# Fitting a helical minibinder to a MurR/RpiR regulator

The starting design is a 68-residue minibinder with two helices, and the model cannot place it reliably on its target, a MurR/RpiR family transcriptional regulator from Mesorhizobium. Every structure and binding change here is a computational prediction, unconfirmed by measurement.

Target: MKSLGLKDKPKSLHEIKTAIAKREVRLSPALEKVARQALERPEIVAFESAAEIANRCSVSTTALTRLARCFGFSTFREMKKVFQDNLRSGSARFATQAPKIVRSVQPG

Starting design: QEEEEEEAIERLIMQIYELMDILRYVRRAKATAGGEDKEELEEFEKEIRKMLRIALKALRALEEKRRH

Structure prediction before any mutation:
């Protein structure tokens, strides 16, 4: 069975989560194990090696490549970058908020 | 207003812990990375450390206000 997954590769973790929830991608039981781990602990996908992730999920590193391709990525590394960017963006949003928090306490 | 100040402090502390956790992961990933991956993680680490400095300064400022 040939499944292409998403038309365009996701640019954010939110788009990946949405695709899974709306069943826009077809995942085998092995790939569902990895996807579940990725949704619960995105830092694992972002920072652990392909070998570590595969071992954690009891799948092959080839399964990780197949998961990435279900979402339209060429490689698992491309998918990892989306997870890293998600964590980076959250951290940057925090840095924008911290000075505002101090100013809100000093209005008077 | 005092409740808003305490909530702001709590949010800041939680965000500091989150940044520290992310920093720990980045440092571990950097230790085994090479080439361009390592350089990208080094830049990410610099960004996180800058954010931590900003957050710690903000926390100190709020704590000083609470004393007065």
């Amino acid at each position: 069975m040939k499944s292409l997954g998403l038309k365009d590769k996701p640019k954010s973790l939110h788009e990946i989560k949405t695709a899974i929830a709306k069943r826009e991608v077809r995942l085998s039981p092995a790939l569902e194990k990895v996807a579940r781990q990725a949704l619960e602990r995105p830092e694992i996908v972002a920072f652990e090696s392909a070998a570590e992730i595969a071992n954690r999920c009891s799948v092959s590193t080839t399964a990780l490549t197949r998961l990435a391709r279900c979402f339209g990525f060429s490689t698992f590394r491309e998918m990892k970058k989306v997870f890293q960017d998600n964590l980076r963006s959250g951290s940057a949003r925090f840095a924008t908020q911290a000075p505002k928090i101090v100013r809100s306490v000093q209005p008077g | 207003q005092e409740e808003e100040e305490e909530e702001a402090i709590e949010r800041l502390i939680m965000q500091i812990y989150e940044l520290m956790d992310i920093l720990r992961y980045v440092r571990r990933a950097k230790a085994t990375a090479g080439g361009e991956d390592k350089e990208e993680l080094e830049e990410f680490e610099k960004e996180i450390r800058k954010m931590l400095r900003i957050a710690l300064k903000a926390l100190r400022a709020l704590e000083e206000k609470r004393r007065h």

Each round mutates the baseline, the best design so far.

## Along the second helix

What does p.Phe44Ile/p.Glu47Lys/p.Leu62Met do to the second helix, where none of these residues has an established contact? The variant is predicted to bind worse. It too lacks a settled pose, so contacts offer no explanation.

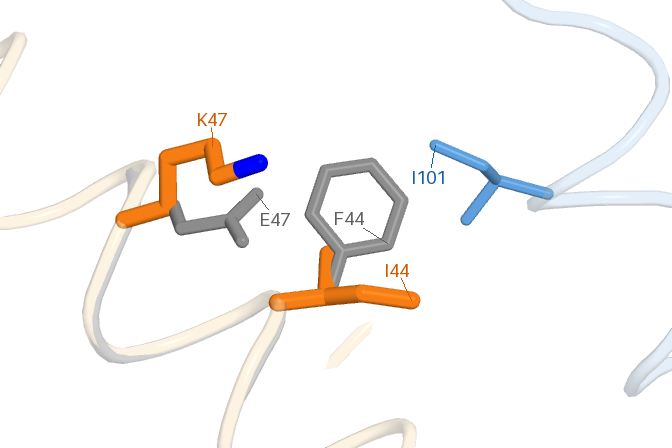
p.Phe44Ile/p.Glu47Lys near target Ile101, with the old binder overlaid on the new pose, old side chains gray, new ones orange and target residues blue. Here and below, any dashes link polar atoms that lie close in one sampled model; the text counts only contacts that most of the models share.

How about p.Arg11Thr/p.Phe44Met, one mutation per helix, again with no known partners? The modelled interaction gets weaker. The binder's placement stays uncertain, leaving the cause unclear.

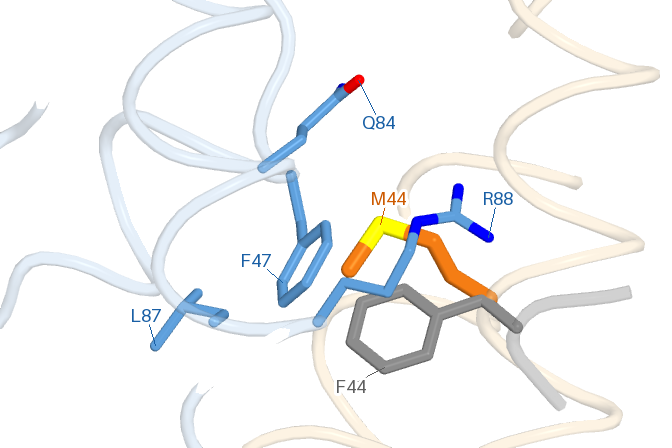
p.Phe44Met with target Phe47, Gln84, Leu87 and Arg88.

What follows from p.Glu40Arg/p.Ala61Glu/p.Lys65Thr, at three equally unplaced second-helix positions? This design is predicted to bind better and becomes the baseline. It has a defined pose: Arg40 rests on target Lys81, hydrogen-bonds to target Gln84 and forms a salt bridge with target Asp85, though target Arg88 brings a like charge close. Glu61 grazes target Val102, and Thr65 hydrogen-bonds to target Gln106. Turning an acid into a base beside Asp85 plausibly helps, but the three mutations share the credit.

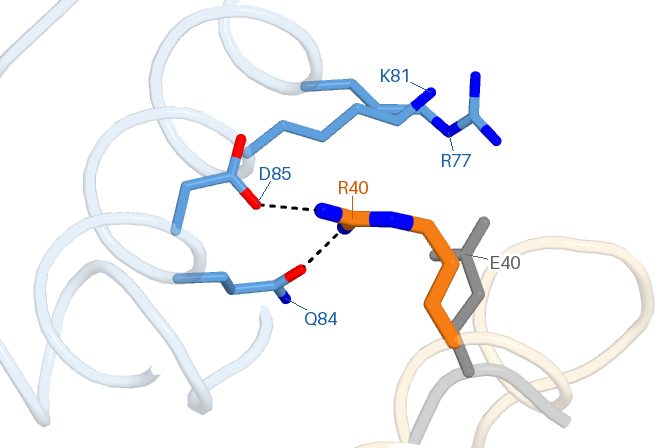
p.Glu40Arg with target Arg77, Lys81, Gln84 and Asp85.

## The nonpolar face and its charged edges

How does the first helix take p.Leu12Val/p.Leu19Ile/p.Arg28Glu? Leu12 lies against target Ala98 and Ile101, Leu19 against target Ser91 and Phe94, and Arg28 pairs with target Glu52. A much weaker binder is expected, with no reliable pose. Beta-branched replacements may fit the leucine sites poorly, and Glu28 would face another acid.

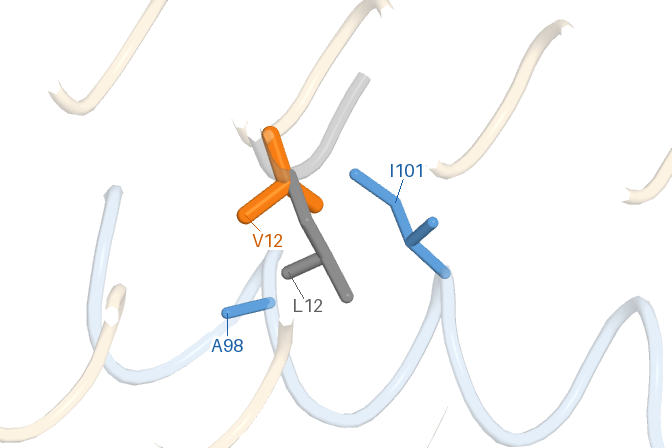
p.Leu12Val with target Ala98 and Ile101.

Is there room for p.Asp37Glu/p.Phe44Met/p.Leu62Val? Asp37 forms a salt bridge with target Arg77, Phe44 nestles against target Phe47, Leu87 and Arg88, and Leu62 meets target Val102. These mutations are expected to reduce affinity sharply, and the pose dissolves. All three are fairly conservative, and no single cause stands out.

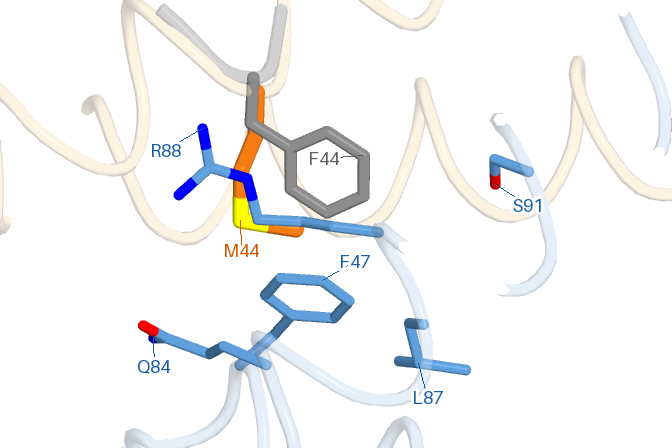
p.Phe44Met with target Phe47, Gln84, Leu87, Arg88 and Ser91.

What happens with p.Glu36Pro/p.Phe44Glu/p.Met51Glu? Glu36 brushes target Lys81, Phe44 covers the patch around target Phe47, and Met51 contacts target Ser91, Ala92 and Ala95. The modelled interaction gets far weaker and loses its defined arrangement. Burying two acids is probably costly, and proline may disturb the helix.

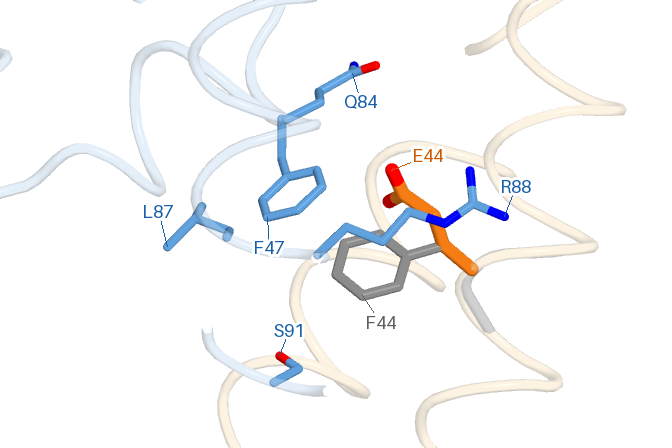
p.Phe44Glu overlaid on the baseline pose, with target Phe47, Leu87 and Arg88.

What about p.Leu12Glu/p.Phe44Val, which changes the residues facing target Ile101 and Phe47, respectively? The pair is predicted to bind much worse, with no dependable placement. Glutamate likely suits its nonpolar surroundings poorly, while valine may be too short to span the Phe44 site.

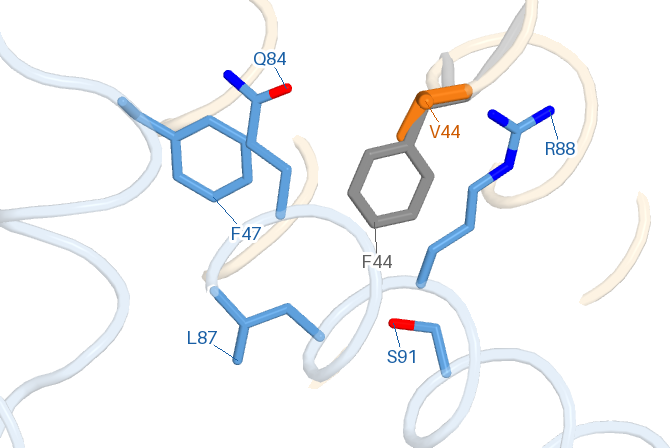
p.Phe44Val overlaid on the baseline pose, with target Phe47, Leu87 and Arg88.

Where does p.Leu19Phe/p.Ile22Ser/p.Asp37Leu lead? Leu19 sits on target Ser91 and Phe94, Ile22 just reaches target Ser91, and Asp37 pairs with target Arg77. Predicted binding is far worse, and the pose becomes uncertain. Leucine cannot make that salt bridge, and the other two mutations may upset first-helix packing.

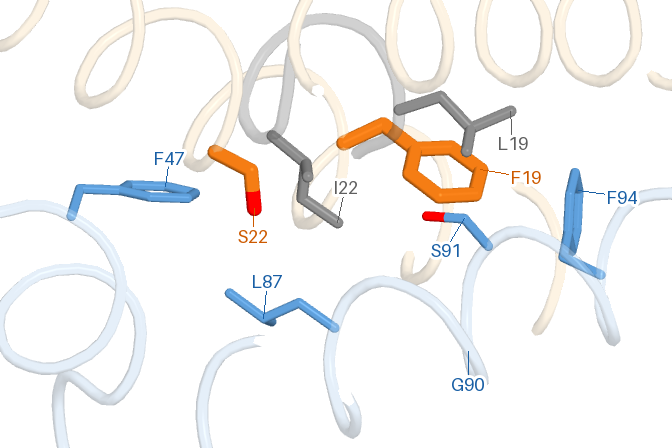
p.Leu19Phe/p.Ile22Ser with target Phe47, Leu87, Ser91 and Phe94.

Can two acids turn hydrophobic in p.Glu4Phe/p.Glu47Ile? Glu4 only skims target Val105, whereas Glu47 forms a salt bridge with target Arg88. The result is expected to be a far weaker binder, without a settled position. Leaving Arg88 without this partner is one plausible reason.

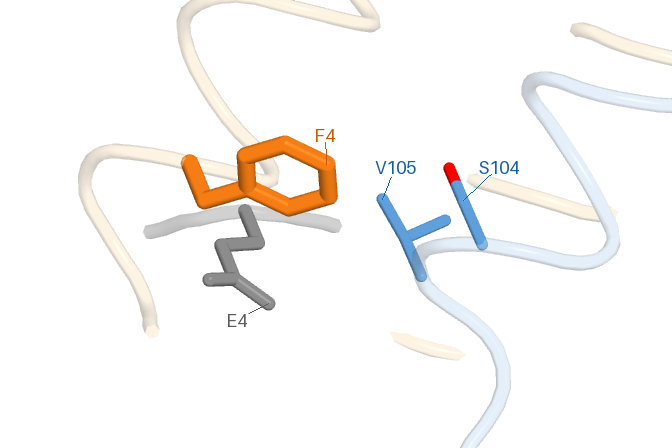
p.Glu4Phe with target Ser104 and Val105.

## Around target Ser91 and Ala98

What does the added bulk of p.Met51Phe/p.Ala55Tyr/p.Ala58Leu do? Met51 lies over target Ser91, Ala92 and Ala95, while Ala55 lightly touches target Ala98 and Ala58 rests on it. The modelled interaction weakens greatly, and no clear pose remains. The helices probably approach too closely here for three larger side chains.

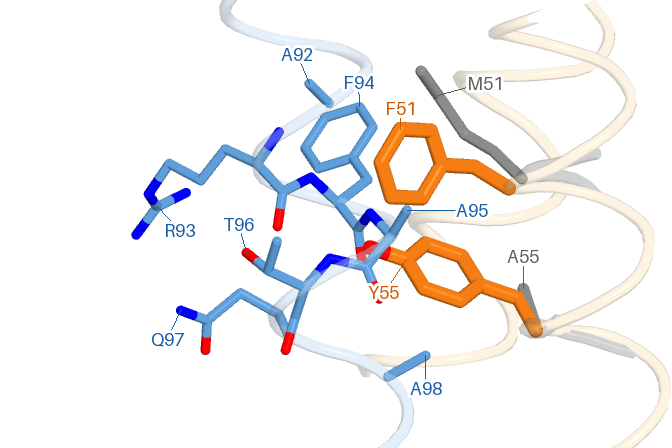
p.Ala55Tyr/p.Met51Phe overlaid on the baseline pose, with target Ala92, Phe94, Ala95 and Ala98.

How does p.Leu19Ser/p.Ile54Phe fare, given that Leu19 contacts target Ser91 and Phe94, and Ile54 contacts target Pro99? It is predicted to bind much worse and cannot be placed reliably. Serine may leave a gap, while phenylalanine may crowd the proline.

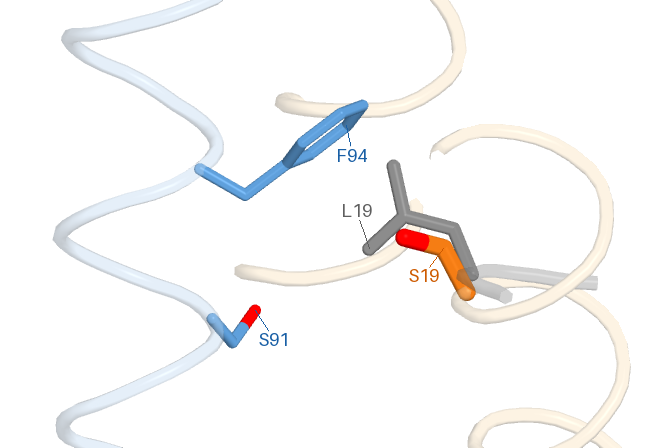
p.Leu19Ser with target Ser91 and Phe94.

And p.Leu19Tyr/p.Phe44Val, which adds a ring beside target Phe94 and removes one beside target Phe47? A large drop in affinity is expected, again without a defined pose. Both sites may be sensitive to shape, though their effects cannot be separated.

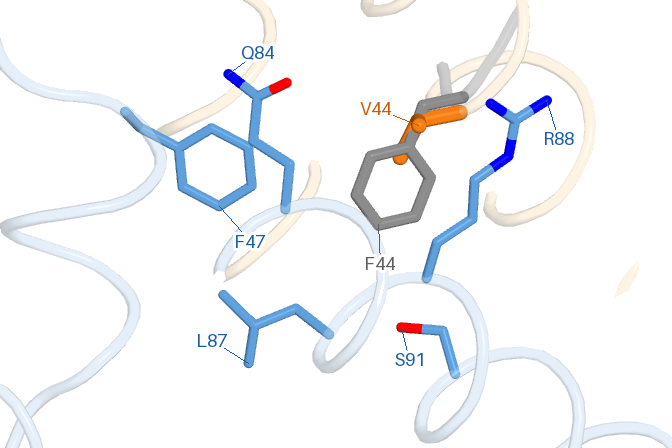
p.Phe44Val overlaid on the baseline pose, with target Phe47, Leu87 and Arg88.

What comes of p.Tyr25Arg/p.Ala55Val/p.Ala58Ser? Tyr25 hydrogen-bonds to target Arg41 and leans on target Glu43 and Phe47, while both alanines face target Ala98. The modelled interaction gets much stronger, making this the baseline. Arg25 keeps the packing and adds a salt bridge to target Glu48, despite the like charge of target Arg41. Val55 sits more firmly on target Ala98, and Ser58 keeps that contact. Elsewhere, binder Ile22 gains target Phe47 and binder Ile54 gains target Ala95. The new charge pair and snugger fit probably both contribute.

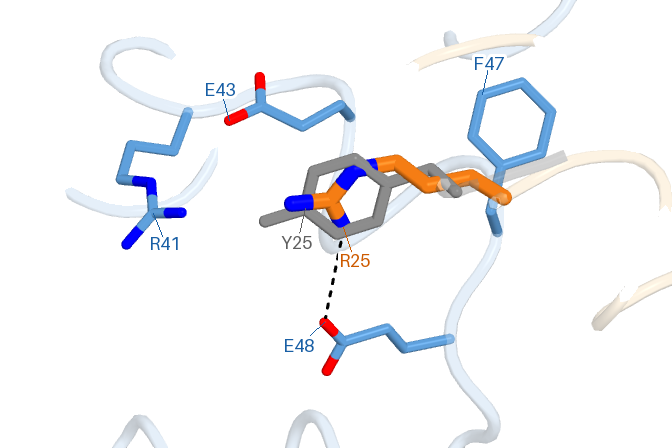
p.Tyr25Arg with target Arg41, Glu43, Phe47 and Glu48.

## Around target Phe47 and Arg88

Does the interface accommodate p.Leu12Trp/p.Arg25Ile/p.Glu47Trp? Leu12 contacts target Ala98 and Ile101, Arg25 pairs with target Glu48, and Glu47 with target Arg88. The variant is predicted to bind far worse, and its pose is lost. Two salt bridges become impossible, and the tryptophans may be too large.

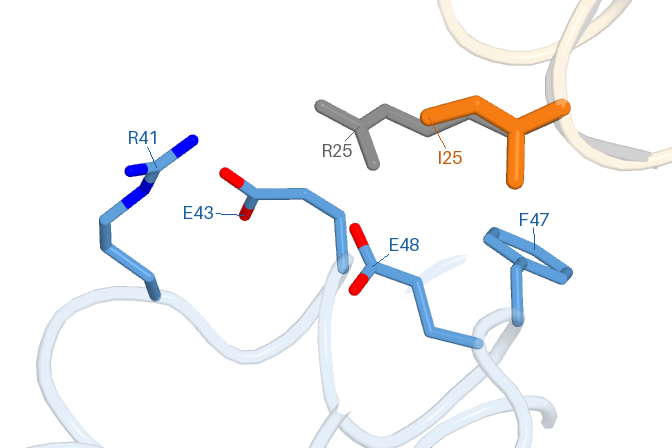
p.Arg25Ile overlaid on the baseline pose, with target Arg41, Glu43, Phe47 and Glu48.

What is the effect of p.Arg25Leu/p.Glu36Gln/p.Arg40His? In this baseline, those residues form salt bridges with target Glu48, Lys81 and Asp85, respectively. The set is expected to reduce affinity. Leu25 still lies against target Glu43 and Phe47, His40 hydrogen-bonds to target Gln84 and Arg88, and Gln36 has no lasting contact. Losing the charge pairs apparently outweighs the relief from nearby like charges.

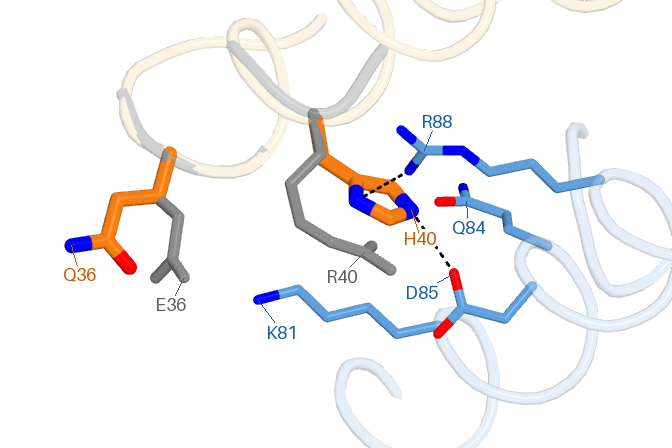
p.Arg40His/p.Glu36Gln with target Lys81, Gln84, Asp85 and Arg88.

How does p.Phe44Met/p.Met51Asn change things? Phe44 contacts target Phe47, Leu87 and Arg88, and Met51 contacts target Ser91, Ala92 and Ala95. This design is expected to be a stronger binder and takes over as the baseline. Met44 meets target Phe47, Gln84 and Arg88. Asn51 hydrogen-bonds to target Ser91, including its backbone, and packs against it and target Ala95. Binder Arg40 adds a hydrogen bond to the backbone of target Lys81, and binder Val55 reaches target Phe94. Asparagine's neutral amide may suit the serine, while Met44, also present in two unfavorable rounds, seems to depend on context.

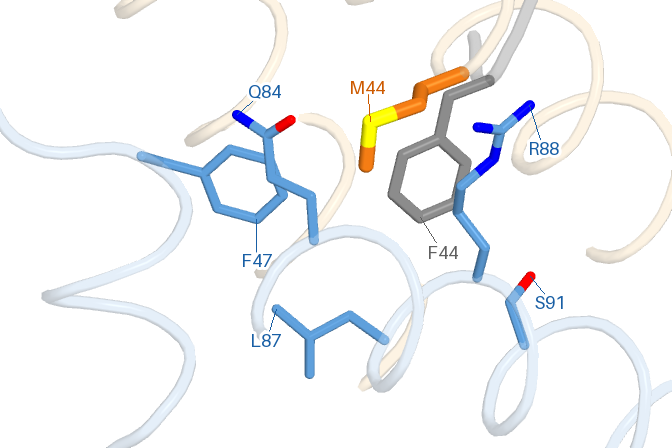
p.Phe44Met with target Phe47, Gln84, Leu87, Arg88 and Ser91.

What does p.Leu19Tyr/p.Val26Lys bring, with Leu19 on target Ser91 and Phe94, and Val26 on target Phe47? The modelled interaction gets far weaker, with no stable placement. Tyrosine may not fit the leucine's space, and lysine puts a charge into a nonpolar contact.

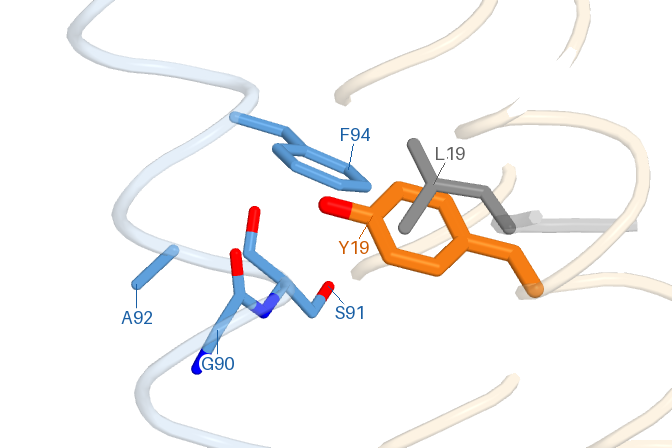
p.Leu19Tyr overlaid on the baseline pose, with target Gly90, Ser91, Ala92 and Phe94.

What about p.Glu36Val/p.Glu43Arg, where binder Glu36 now pairs with target Arg77 and binder Glu43 with target Arg88? Predicted binding is essentially unchanged, so the baseline stays. Val36 grazes target Arg77, Arg43 finds no steady partner, and binder Met44 picks up target Leu87. The lost bridges may be dispensable because binder Asp37 and Glu47 can serve the same arginines.

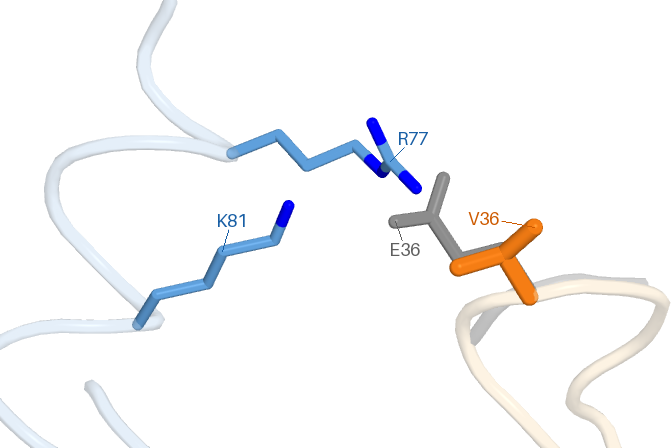
p.Glu36Val with target Arg77 and Lys81.

## The whole interface

The best design carries p.Tyr25Arg/p.Glu40Arg/p.Phe44Met/p.Met51Asn/p.Ala55Val/p.Ala58Ser/p.Ala61Glu/p.Lys65Thr. It is predicted to bind far better than the start, with a confidently modelled interface.

Final design: QEEEEEEAIERLIMQIYELMDILRRVRRAKATAGGEDKERLEEMEKEIRKNLRIVLKSLRELEETRRH

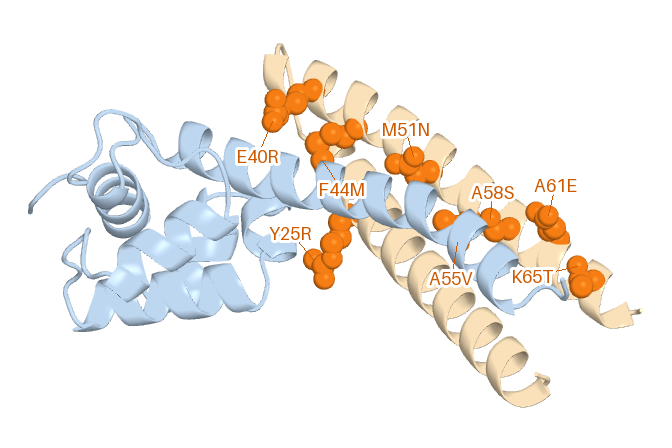
The final complex, with the target pale blue, the binder pale orange and side chains that differ from the start as orange spheres.

Since mutations always came in groups, preferences at single positions are inferences. The predictions favor a nonpolar center: binder Ile22, Val26, Ala29, Leu41 and Met44 around target Phe47, Leu19 against target Phe94, and Leu12 against target Ala98 and Ile101. Along the second helix, they favor a neutral hydrogen-bonding residue at 51 for target Ser91, isoleucine at 54 for target Ala95 and Pro99, and compact side chains at 55 and 58 for target Ala98.

At the edges, they favor complementary charges: binder arginines at 25 and 40 for target Glu48 and Asp85, and acids at 37 and 47 for target Arg77 and Arg88. Binder positions 36 and 43 look more forgiving. The changes to avoid, by these predictions, are replacing either leucine at 12 or 19, burying charges in the nonpolar face, shortening 44 to valine, and crowding positions 51 to 58 with bulky side chains.